# Substitutions in an antibody Fv against a Nakamurella PASTA domain protein

The target is a PASTA domain-containing protein from Nakamurella, and the sequence used here may cover just one domain of it.

Target sequence: MSRTVVTVPDVVGAGYADARRVAVAAGLLVVGVAPDGTPVPDDSAGLVVEQDPLPGEALRAGDTLQLRVGRPPGGDREPRDPDPLTHTGHGVPTDPPAERTDPDDDPDLVPA

The site spans a helical face, neighbouring strands and several loops, mixing hydrophobic patches with charged side chains. The binder is an antibody Fv, numbered sequentially along each chain.

Starting design: VH: QVQLQQSGPELVRPGASVKMSCKASGYDFTDFNMHWVKQRPGQALEWIGMIYPELGLVTLNQKFRGKATLNVDKSSNTAYMQLSSLTSEDSAVYYCARGDVNLDYWGQGTTLTVSS VL: DIQMTQSPASLSASVGETVTITCRASENINDFLTWYQQKQGKSPQLLVYNAKYLKEGVPSRFSGSGSGTQFSLKINSLQPEDFGGYFCQHIRRTPLTFGGGTKLEVK

Folding the sequences together gives this model.
């Protein structure tokens, strides 16, 4: 069974924790890096300043989205809310209930 | 402060099923994937799969489809893995580990012995 | 699935020696590779993030390198506490496959 296609969410400008939750909920894995490329902890308090792939591109469930995380928000500006980009003109799929573990499972092989 | 406490060792017969647990504390259980890893004697590691507890979203390694079933109980901050149709090849230590992709917090392991 | 080929499977060395362990990925994984250390009877512990960045507290005698498909973990001037198991894992996409492991033993 093929892994589900995922539209990459738009999370630049969001707080890293919120961006991570949106991406993970879409079925993606997340790697966070600082601007110099060093890894950041999963609970880092920074803002997403870049992402790879770009918003709207296609990945498959279980693929890794890299987020570049800048300094924490300061001053009078709050982080934006991430945009899941679940569609551009499509509704959210309602078919499988959450208790189903497809689609997913990319490992859809006959047991030995 | 993050802790993953796994259930105790299991000795079971071939053909049976076993369910092991991983109780999490020190963080928001629903926010992070919980991974399961098999380690047979000789220290080879196999990634079994992961579950995102907020949604119950499971991703399994295809090698373990039909063998492993992952679940969570959000009210008790506990992840579960059931292994079915056990054979001697299932004898191993099984770990739970937390992380999105970098597994920085691991449980102590549950030893499963399948013996006739 | 991405396959990880780790070598050597077993390595004997003396305290003070320098050793290198390698992992090869069956396709490009950029720098999406993690190294773990596992001492006898213990859970694995994360050692290196993203191919080359040491986890806080890891001694500088450890170094990771590589990108793409070829990766190495080097341990300079081995200490007694360095003996044990080492393994790589790619984090490019599921399944998050491990290398076969390296057992580093005192000679």
């Amino acid at each position: 069974m093929s892994r589900t296609v995922v539209t990459v969410p738009d999370v630049v400008g969001a707080g890293y924790a919120d961006a991570r939750r949106v991406a993970v909920a879409a079925g993606l894995l997340v790697v966070g890096v600082a601007p110099d490329g060093t890894p950041v902890p999963d609970d880092s308090a920074g803002l997403v300043v870049e992402q790879d792939p770009l918003p709207g591109e296609a990945l498959r469930a279980g693929d890794t989205l890299q987020l570049r995380v800048g300094r924490p928000p300061g001053g009078d500006r709050e982080p934006r809310d991430p945009d899941p980009l679940t569609h551009t003109g499509h509704g959210v799929p309602t078919d499988p209930p959450a208790e189903r573990t497809d689609p997913d499972d990319d490992p859809d092989l006959v047991p030995a | 402060q993050v802790q993953l406490q796994q259930s105790g060792p299991e000795l079971v017969r071939p053909g049976a099923s076993v369910k092991m647990s991983c109780k999490a504390s020190g963080y928001d259980f629903t926010d992070f994937n919980m991974h399961w890893v098999k380690q047979r004697p000789g220290q080879a590691l196999e990634w079994i799969g992961m579950i995102y507890p907020e949604l119950g979203l499971v991703t399994l390694n295809q090698k373990f489809r039909g063998k492993a079933t992952l679940n969570v109980d959000k009210s008790s901050n506990t992840a579960y893995m059931q292994l079915s149709s056990l054979t001697s090849e299932d004898s191993a230590v099984y770990y739970c580990a937390r992380g999105d992709v970098n597994l920085d917090y691991w449980g102590q392991g549950t030893t499963l012995t399948v013996s006739s | 699935d991405i396959q990880m080929t780790q070598s050597p499977a077993s390595l004997s060395a003396s305290v003070g020696e320098t050793v290198t362990i390698t992992c090869r990925a069956s396709e490009n994984i950029n720098d999406f590779l993690t190294w773990y250390q596992q001492k006898q009877g213990k859970s694995p512990q994360l050692l290196v993030y993203n191919a080359k960045y040491l986890k806080e507290g890891v001694p500088s005698r450890f170094s990771g390198s590589g990108s793409g498909t070829q990766f190495s973990l080097k341990i300079n001037s081995l200490q007694p506490e360095d003996f044990g198991g080492y393994f790589c894992q790619h984090i490019r996409r599921t399944p998050l496959t491990f290398g076969g492991g390296t057992k580093l033993e005192v000679k």

At the outset, the heavy chain covers target Arg20, Arg21, Val24 and Ala25 on the helix and reaches Leu29 and Asp42. The light chain lies against the target's Gly37 to Pro39 loop and the stretch from Gly62 to Gln66. All structures and binding outcomes here are predictions, with no measurements behind them.

## Light-chain proline 95 to aspartate

Light-chain Pro95, in CDR-L3, has no steady contact with the target. Changing it to aspartate is expected to lower affinity. The mutant cannot be placed reliably, so contacts offer no explanation, though proline may help shape the loop. Pro95 stays.

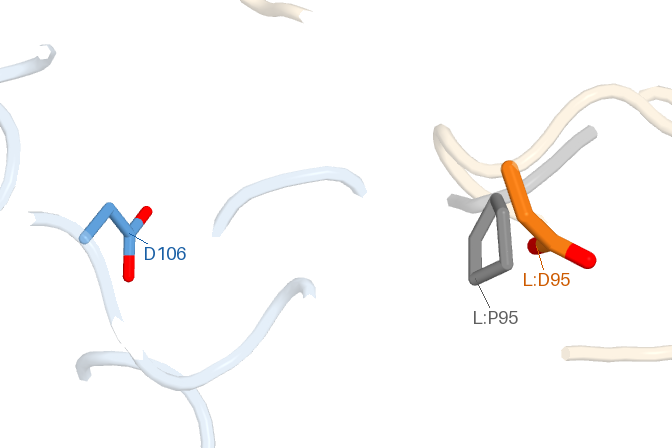
Light-chain proline 95 to aspartate near target Asp106, with the old side chain gray, the new one orange and target residues blue. These views use one predicted model apiece and draw its polar contacts as dashes; the discussion ignores those that don't recur across predictions.

## Heavy-chain leucine 55 to proline and light-chain leucine 96 to proline

Heavy-chain Leu55 rests on target Ala25, and light-chain Leu96 on target Leu29. Should both become proline, the target is predicted to be held far more weakly. No dependable pose emerges. Proline could distort either loop, but the two effects cannot be separated, and both leucines stay.

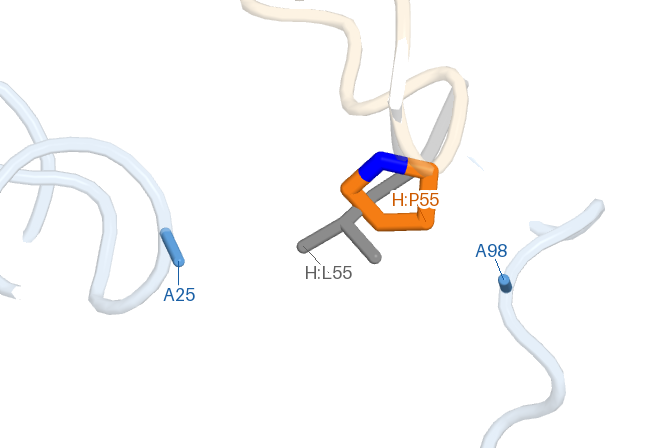
Heavy-chain leucine 55 to proline, overlaid on the earlier pose, with target Ala25 and Ala98.

## Heavy-chain phenylalanine 32 to tryptophan and light-chain leucine 96 to phenylalanine

Heavy-chain Phe32 lies against target Arg20 and Asp42, while light-chain Leu96 meets target Leu29. The predicted effect of enlarging them to tryptophan and phenylalanine is a large reduction in binding. The pose is uncertain. Crowding at either position is plausible, and neither substitution is kept.

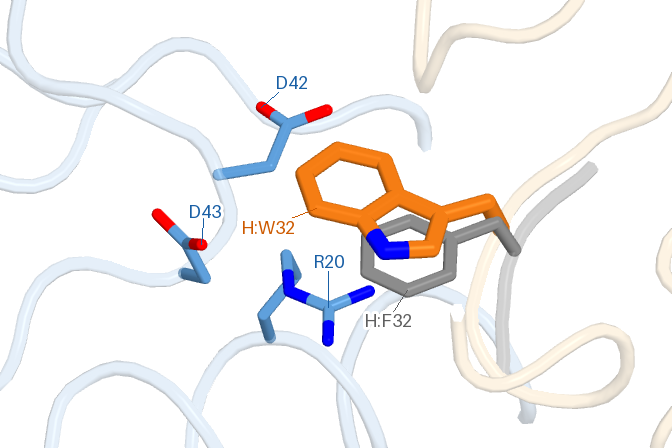
Heavy-chain phenylalanine 32 to tryptophan, overlaid on the earlier pose, with target Arg20, Asp42 and Asp43.

## Light-chain arginine 93 to serine

Light-chain Arg93 packs against target Asp63 and sits close to target Arg3. Replacing it with serine is expected to raise affinity greatly. Serine keeps the Asp63 contact, although light-chain Asn50 loses its packing on target Pro39. The likely gain is relief of repulsion between the two arginines. This mutant becomes the best design so far.

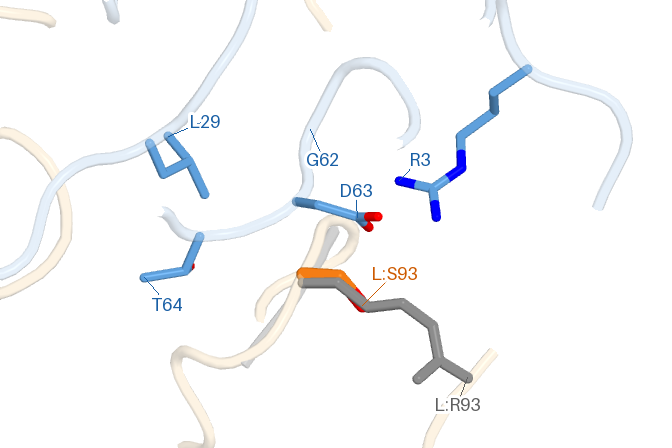
Light-chain arginine 93 to serine, with target Arg3, Asp63 and Thr64.

## Light-chain arginine 92 to lysine

Light-chain Arg92 hydrogen-bonds to target Thr64 through its backbone. Should lysine be adopted, the target is predicted to be held about as tightly. The same bonds form, probably because they ask little of the side chain. Arg92 stays.

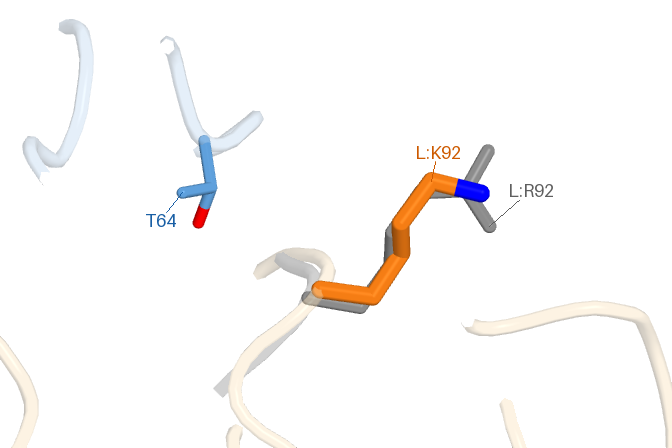
Light-chain arginine 92 to lysine, with target Thr64.

## Heavy-chain arginine 98 to serine

Heavy-chain Arg98, at the base of CDR-H3, only grazes target Asp42. The computed effect of serine here, judged against the best design so far, is a reduction in binding. Serine makes no steady contact, the pose shifts, and light-chain Leu96 leaves target Leu29. A larger side chain may be needed to support the loop, and the substitution is dropped.

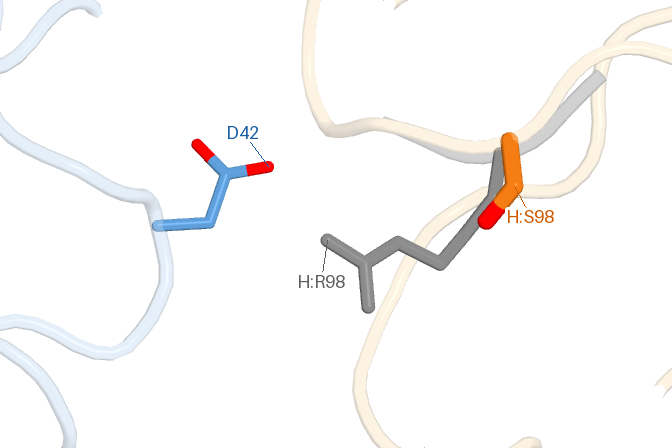
Heavy-chain arginine 98 to serine, with target Asp42.

## Heavy-chain leucine 55 to arginine

Heavy-chain Leu55, in CDR-H2, packs against target Ala25. Arginine in its place is expected to lower affinity. It merely brushes Ala25, suggesting that this small nonpolar patch is better covered by leucine than by a long, charged side chain. Leu55 stays.

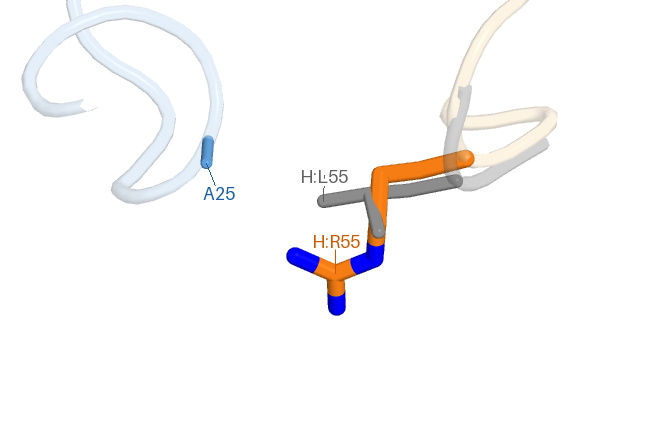
Heavy-chain leucine 55 to arginine, with target Ala25.

## Light-chain asparagine 30 to arginine

Light-chain Asn30, in CDR-L1, makes no lasting target contact. Should it become arginine, the target is predicted to be held more tightly. Arginine reaches target Asp52 and forms a salt bridge. That apparently outweighs the packing lost between heavy-chain Tyr52 and target Ala25, and between heavy-chain Asp100 and target Arg20. The substitution joins Ser93 in the best design so far.

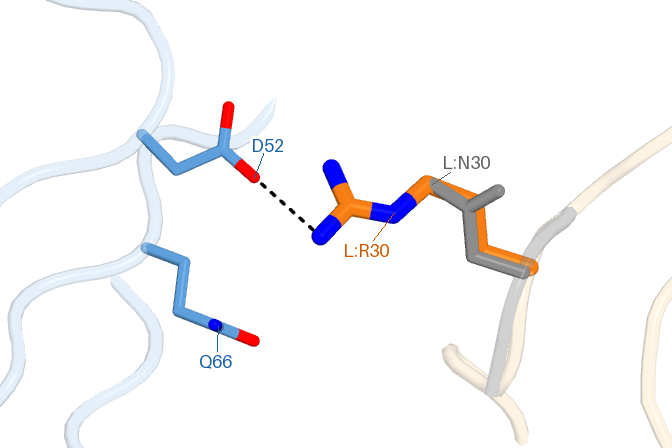
Light-chain asparagine 30 to arginine, with target Asp52 and Gln66.

## Light-chain serine 93 to arginine

Light-chain Ser93 sits against target Asp63. The predicted effect of restoring arginine is a large reduction in binding. The Asp63 contact persists, but the positive charge is back beside target Arg3, which strengthens the case for repulsion. Ser93 stays.

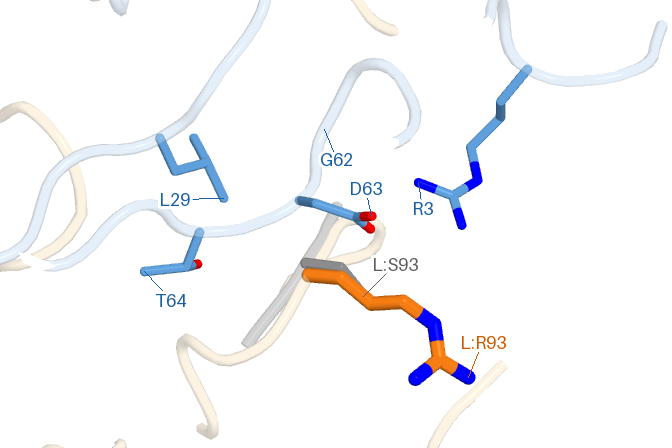
Light-chain serine 93 to arginine, with target Arg3, Asp63 and Thr64.

## Light-chain arginine 92 to lysine, with Arg30 present

Light-chain Arg92 still bonds to target Thr64 through its backbone. Lysine in this background is expected to leave affinity essentially intact. The hydrogen bonds survive, again pointing to a main-chain role, and Arg92 is retained.

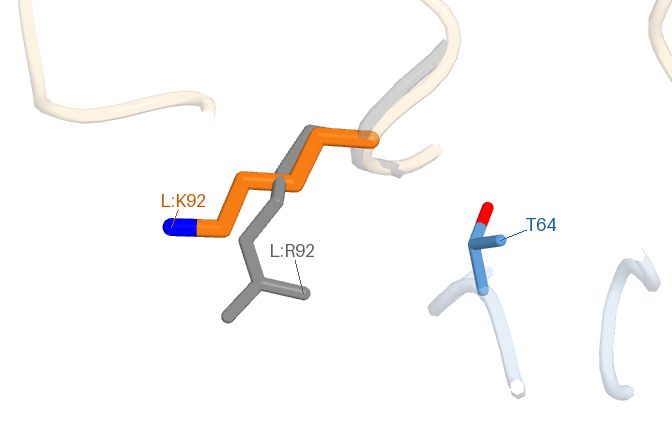
Light-chain arginine 92 to lysine, shown beside target Thr64.

## Heavy-chain tyrosine 52 to lysine and light-chain asparagine 50 to aspartate

Heavy-chain Tyr52 packs against target Val24, and light-chain Asn50 skims target Val31, Val33, Gly37 and Pro39. Should lysine and aspartate replace them, the target is predicted to be held far more weakly. The model finds no trustworthy pose. Each substitution would put a charge against nonpolar surface, so either could be responsible. Neither is kept.

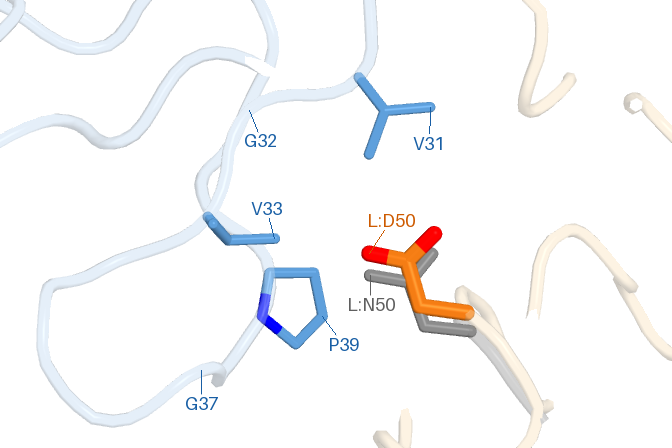
Light-chain asparagine 50 to aspartate, overlaid on the earlier pose, with target Val31, Val33, Gly37 and Pro39.

## Heavy-chain asparagine 102 to aspartate

Heavy-chain Asn102, in CDR-H3, has no steady target contact. The computed effect of aspartate here is a large reduction in binding. Aspartate makes no steady contact either, so the contacts leave this unexplained. An extra negative charge near heavy-chain Asp100 and Asp104 might unsettle the loop. Asn102 stays.

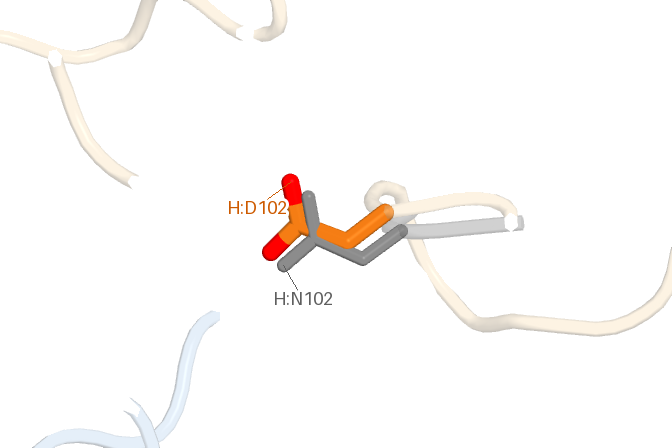
Heavy-chain asparagine 102 to aspartate, with no target residue near enough to draw.

## Heavy-chain tyrosine 52 to phenylalanine and aspartate 104 to histidine

Heavy-chain Tyr52 rests on target Val24, while heavy-chain Asp104 has no settled partner on the target. Changing them to phenylalanine and histidine, respectively, is expected to raise affinity. Phe52 covers target Arg21 as well as Val24, and His104 packs against target Asp42. Heavy-chain Glu54 and Leu57 gain contacts with target Arg21 and Val24, respectively, and heavy-chain Asp100 hydrogen-bonds to target Tyr16.

A closer fit on the helix could explain the gain, as could removing a negative charge near target Asp42, so neither substitution earns the credit alone. Both enter the best design so far.

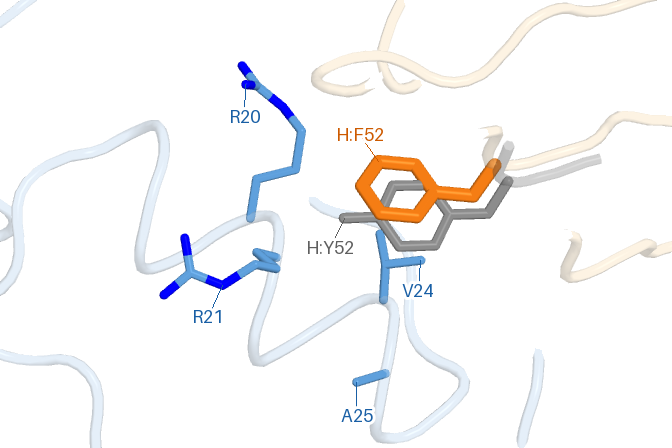
Heavy-chain tyrosine 52 to phenylalanine, with target Arg20, Arg21, Val24 and Ala25.

## Light-chain aspartate 31 to asparagine and arginine 92 to lysine

Light-chain Asp31 just reaches target Gln66, and light-chain Arg92 bonds to target Thr64. Should asparagine and lysine be adopted, the target is predicted to be held about equally tightly. Both contacts are unchanged, as one might expect of conservative swaps at a marginal contact and a backbone one. Neither is carried forward.

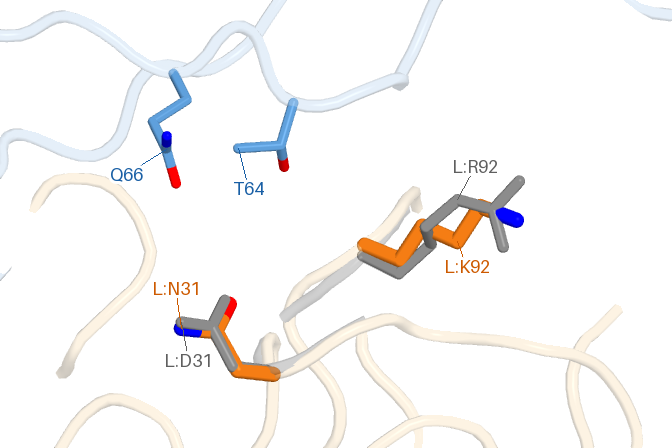
Light-chain aspartate 31 to asparagine and arginine 92 to lysine, with target Thr64 and Gln66.

## Heavy-chain arginine 98 to histidine

In the best design so far, heavy-chain Arg98 now forms a salt bridge with target Asp42. The predicted effect of histidine here is roughly neutral. The bridge disappears, but heavy-chain Asp100 gains packing and a backbone hydrogen bond with target Asp42 while giving up target Tyr16 and Val30. Heavy-chain Val101 also loses target Val31.

This rearrangement may compensate for the bridge. Histidine may also support the loop better than serine, though the two were tried in different backgrounds. Arg98 stays.

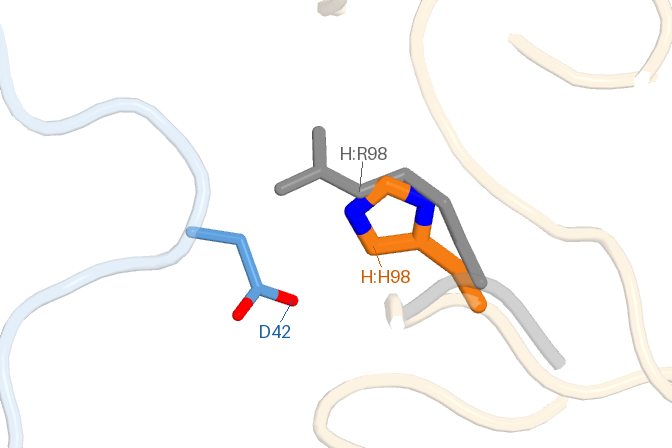
Heavy-chain arginine 98 to histidine, with target Asp42.

## Heavy-chain aspartate 100 to alanine and light-chain phenylalanine 32 to tyrosine

Heavy-chain Asp100 forms a salt bridge with target Arg20, hydrogen-bonds to Tyr16 and packs against Arg20 and Val30, while lying near the like charge of Asp42. Light-chain Phe32 covers target Val31, Thr64 and Gln66. Changing them to alanine and tyrosine is expected to leave affinity about intact.

Ala100 makes only a backbone hydrogen bond to target Asp42, and Tyr32 keeps only target Thr64. Heavy-chain Arg98 and His104 lose target Asp42 and heavy-chain Val101 loses target Val31, while light-chain Asn50 regains target Pro39. Relief of repulsion from Asp42 may offset the losses, but the pair cannot be disentangled. Neither is kept.

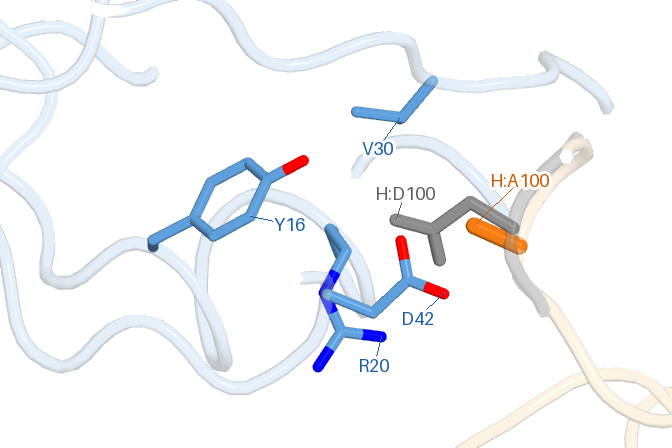
Heavy-chain aspartate 100 to alanine, with target Tyr16, Arg20, Val30 and Asp42.

## The final design

The best design overall carries light-chain Arg30 and Ser93 with heavy-chain Phe52 and His104. It is predicted to bind far better than the starting design, and its interface is modelled with confidence.

Final design: VH: QVQLQQSGPELVRPGASVKMSCKASGYDFTDFNMHWVKQRPGQALEWIGMIFPELGLVTLNQKFRGKATLNVDKSSNTAYMQLSSLTSEDSAVYYCARGDVNLHYWGQGTTLTVSS VL: DIQMTQSPASLSASVGETVTITCRASENIRDFLTWYQQKQGKSPQLLVYNAKYLKEGVPSRFSGSGSGTQFSLKINSLQPEDFGGYFCQHIRSTPLTFGGGTKLEVK

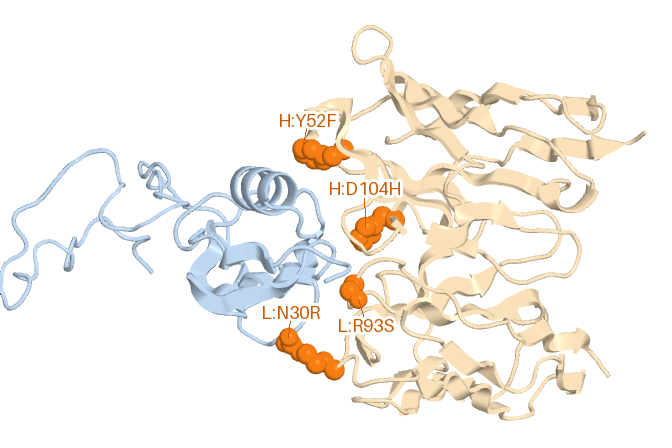
The whole final complex, with the target pale blue, the binder pale orange and the side chains that differ from the start as orange spheres.

## What this target wants from a binder

The predictions most clearly favor matching local charge: a small, neutral side chain at light-chain 93 beside target Arg3, and arginine at light-chain 30 to reach target Asp52. The backbone of light-chain 91, 92 and 94 holds target Thr64 and Gly62, with arginine or lysine equally acceptable at 92. Aromatic rings at light-chain 32, 49 and 53 cover target Val31 and the loop around Pro39.

On the helix, the models favor nonpolar cover for target Val24 and Ala25 from heavy-chain Phe52, Leu55 and Leu57, with Phe52 supported only in combination with His104. Heavy-chain Met50 and Val101 cover target Leu29. Around target Arg20 and Asp42, heavy-chain Phe32, Arg98, Asp100 and His104 carry the interface, although the salt bridges there appear replaceable.

The predictions disfavor arginine at light-chain 93 or heavy-chain 55, serine at heavy-chain 98, and aspartate at light-chain 95 or heavy-chain 102, even though those last two positions start with no steady target contact. They also argue for caution with prolines, larger rings or new charges at packed positions, though that evidence comes mostly from paired substitutions.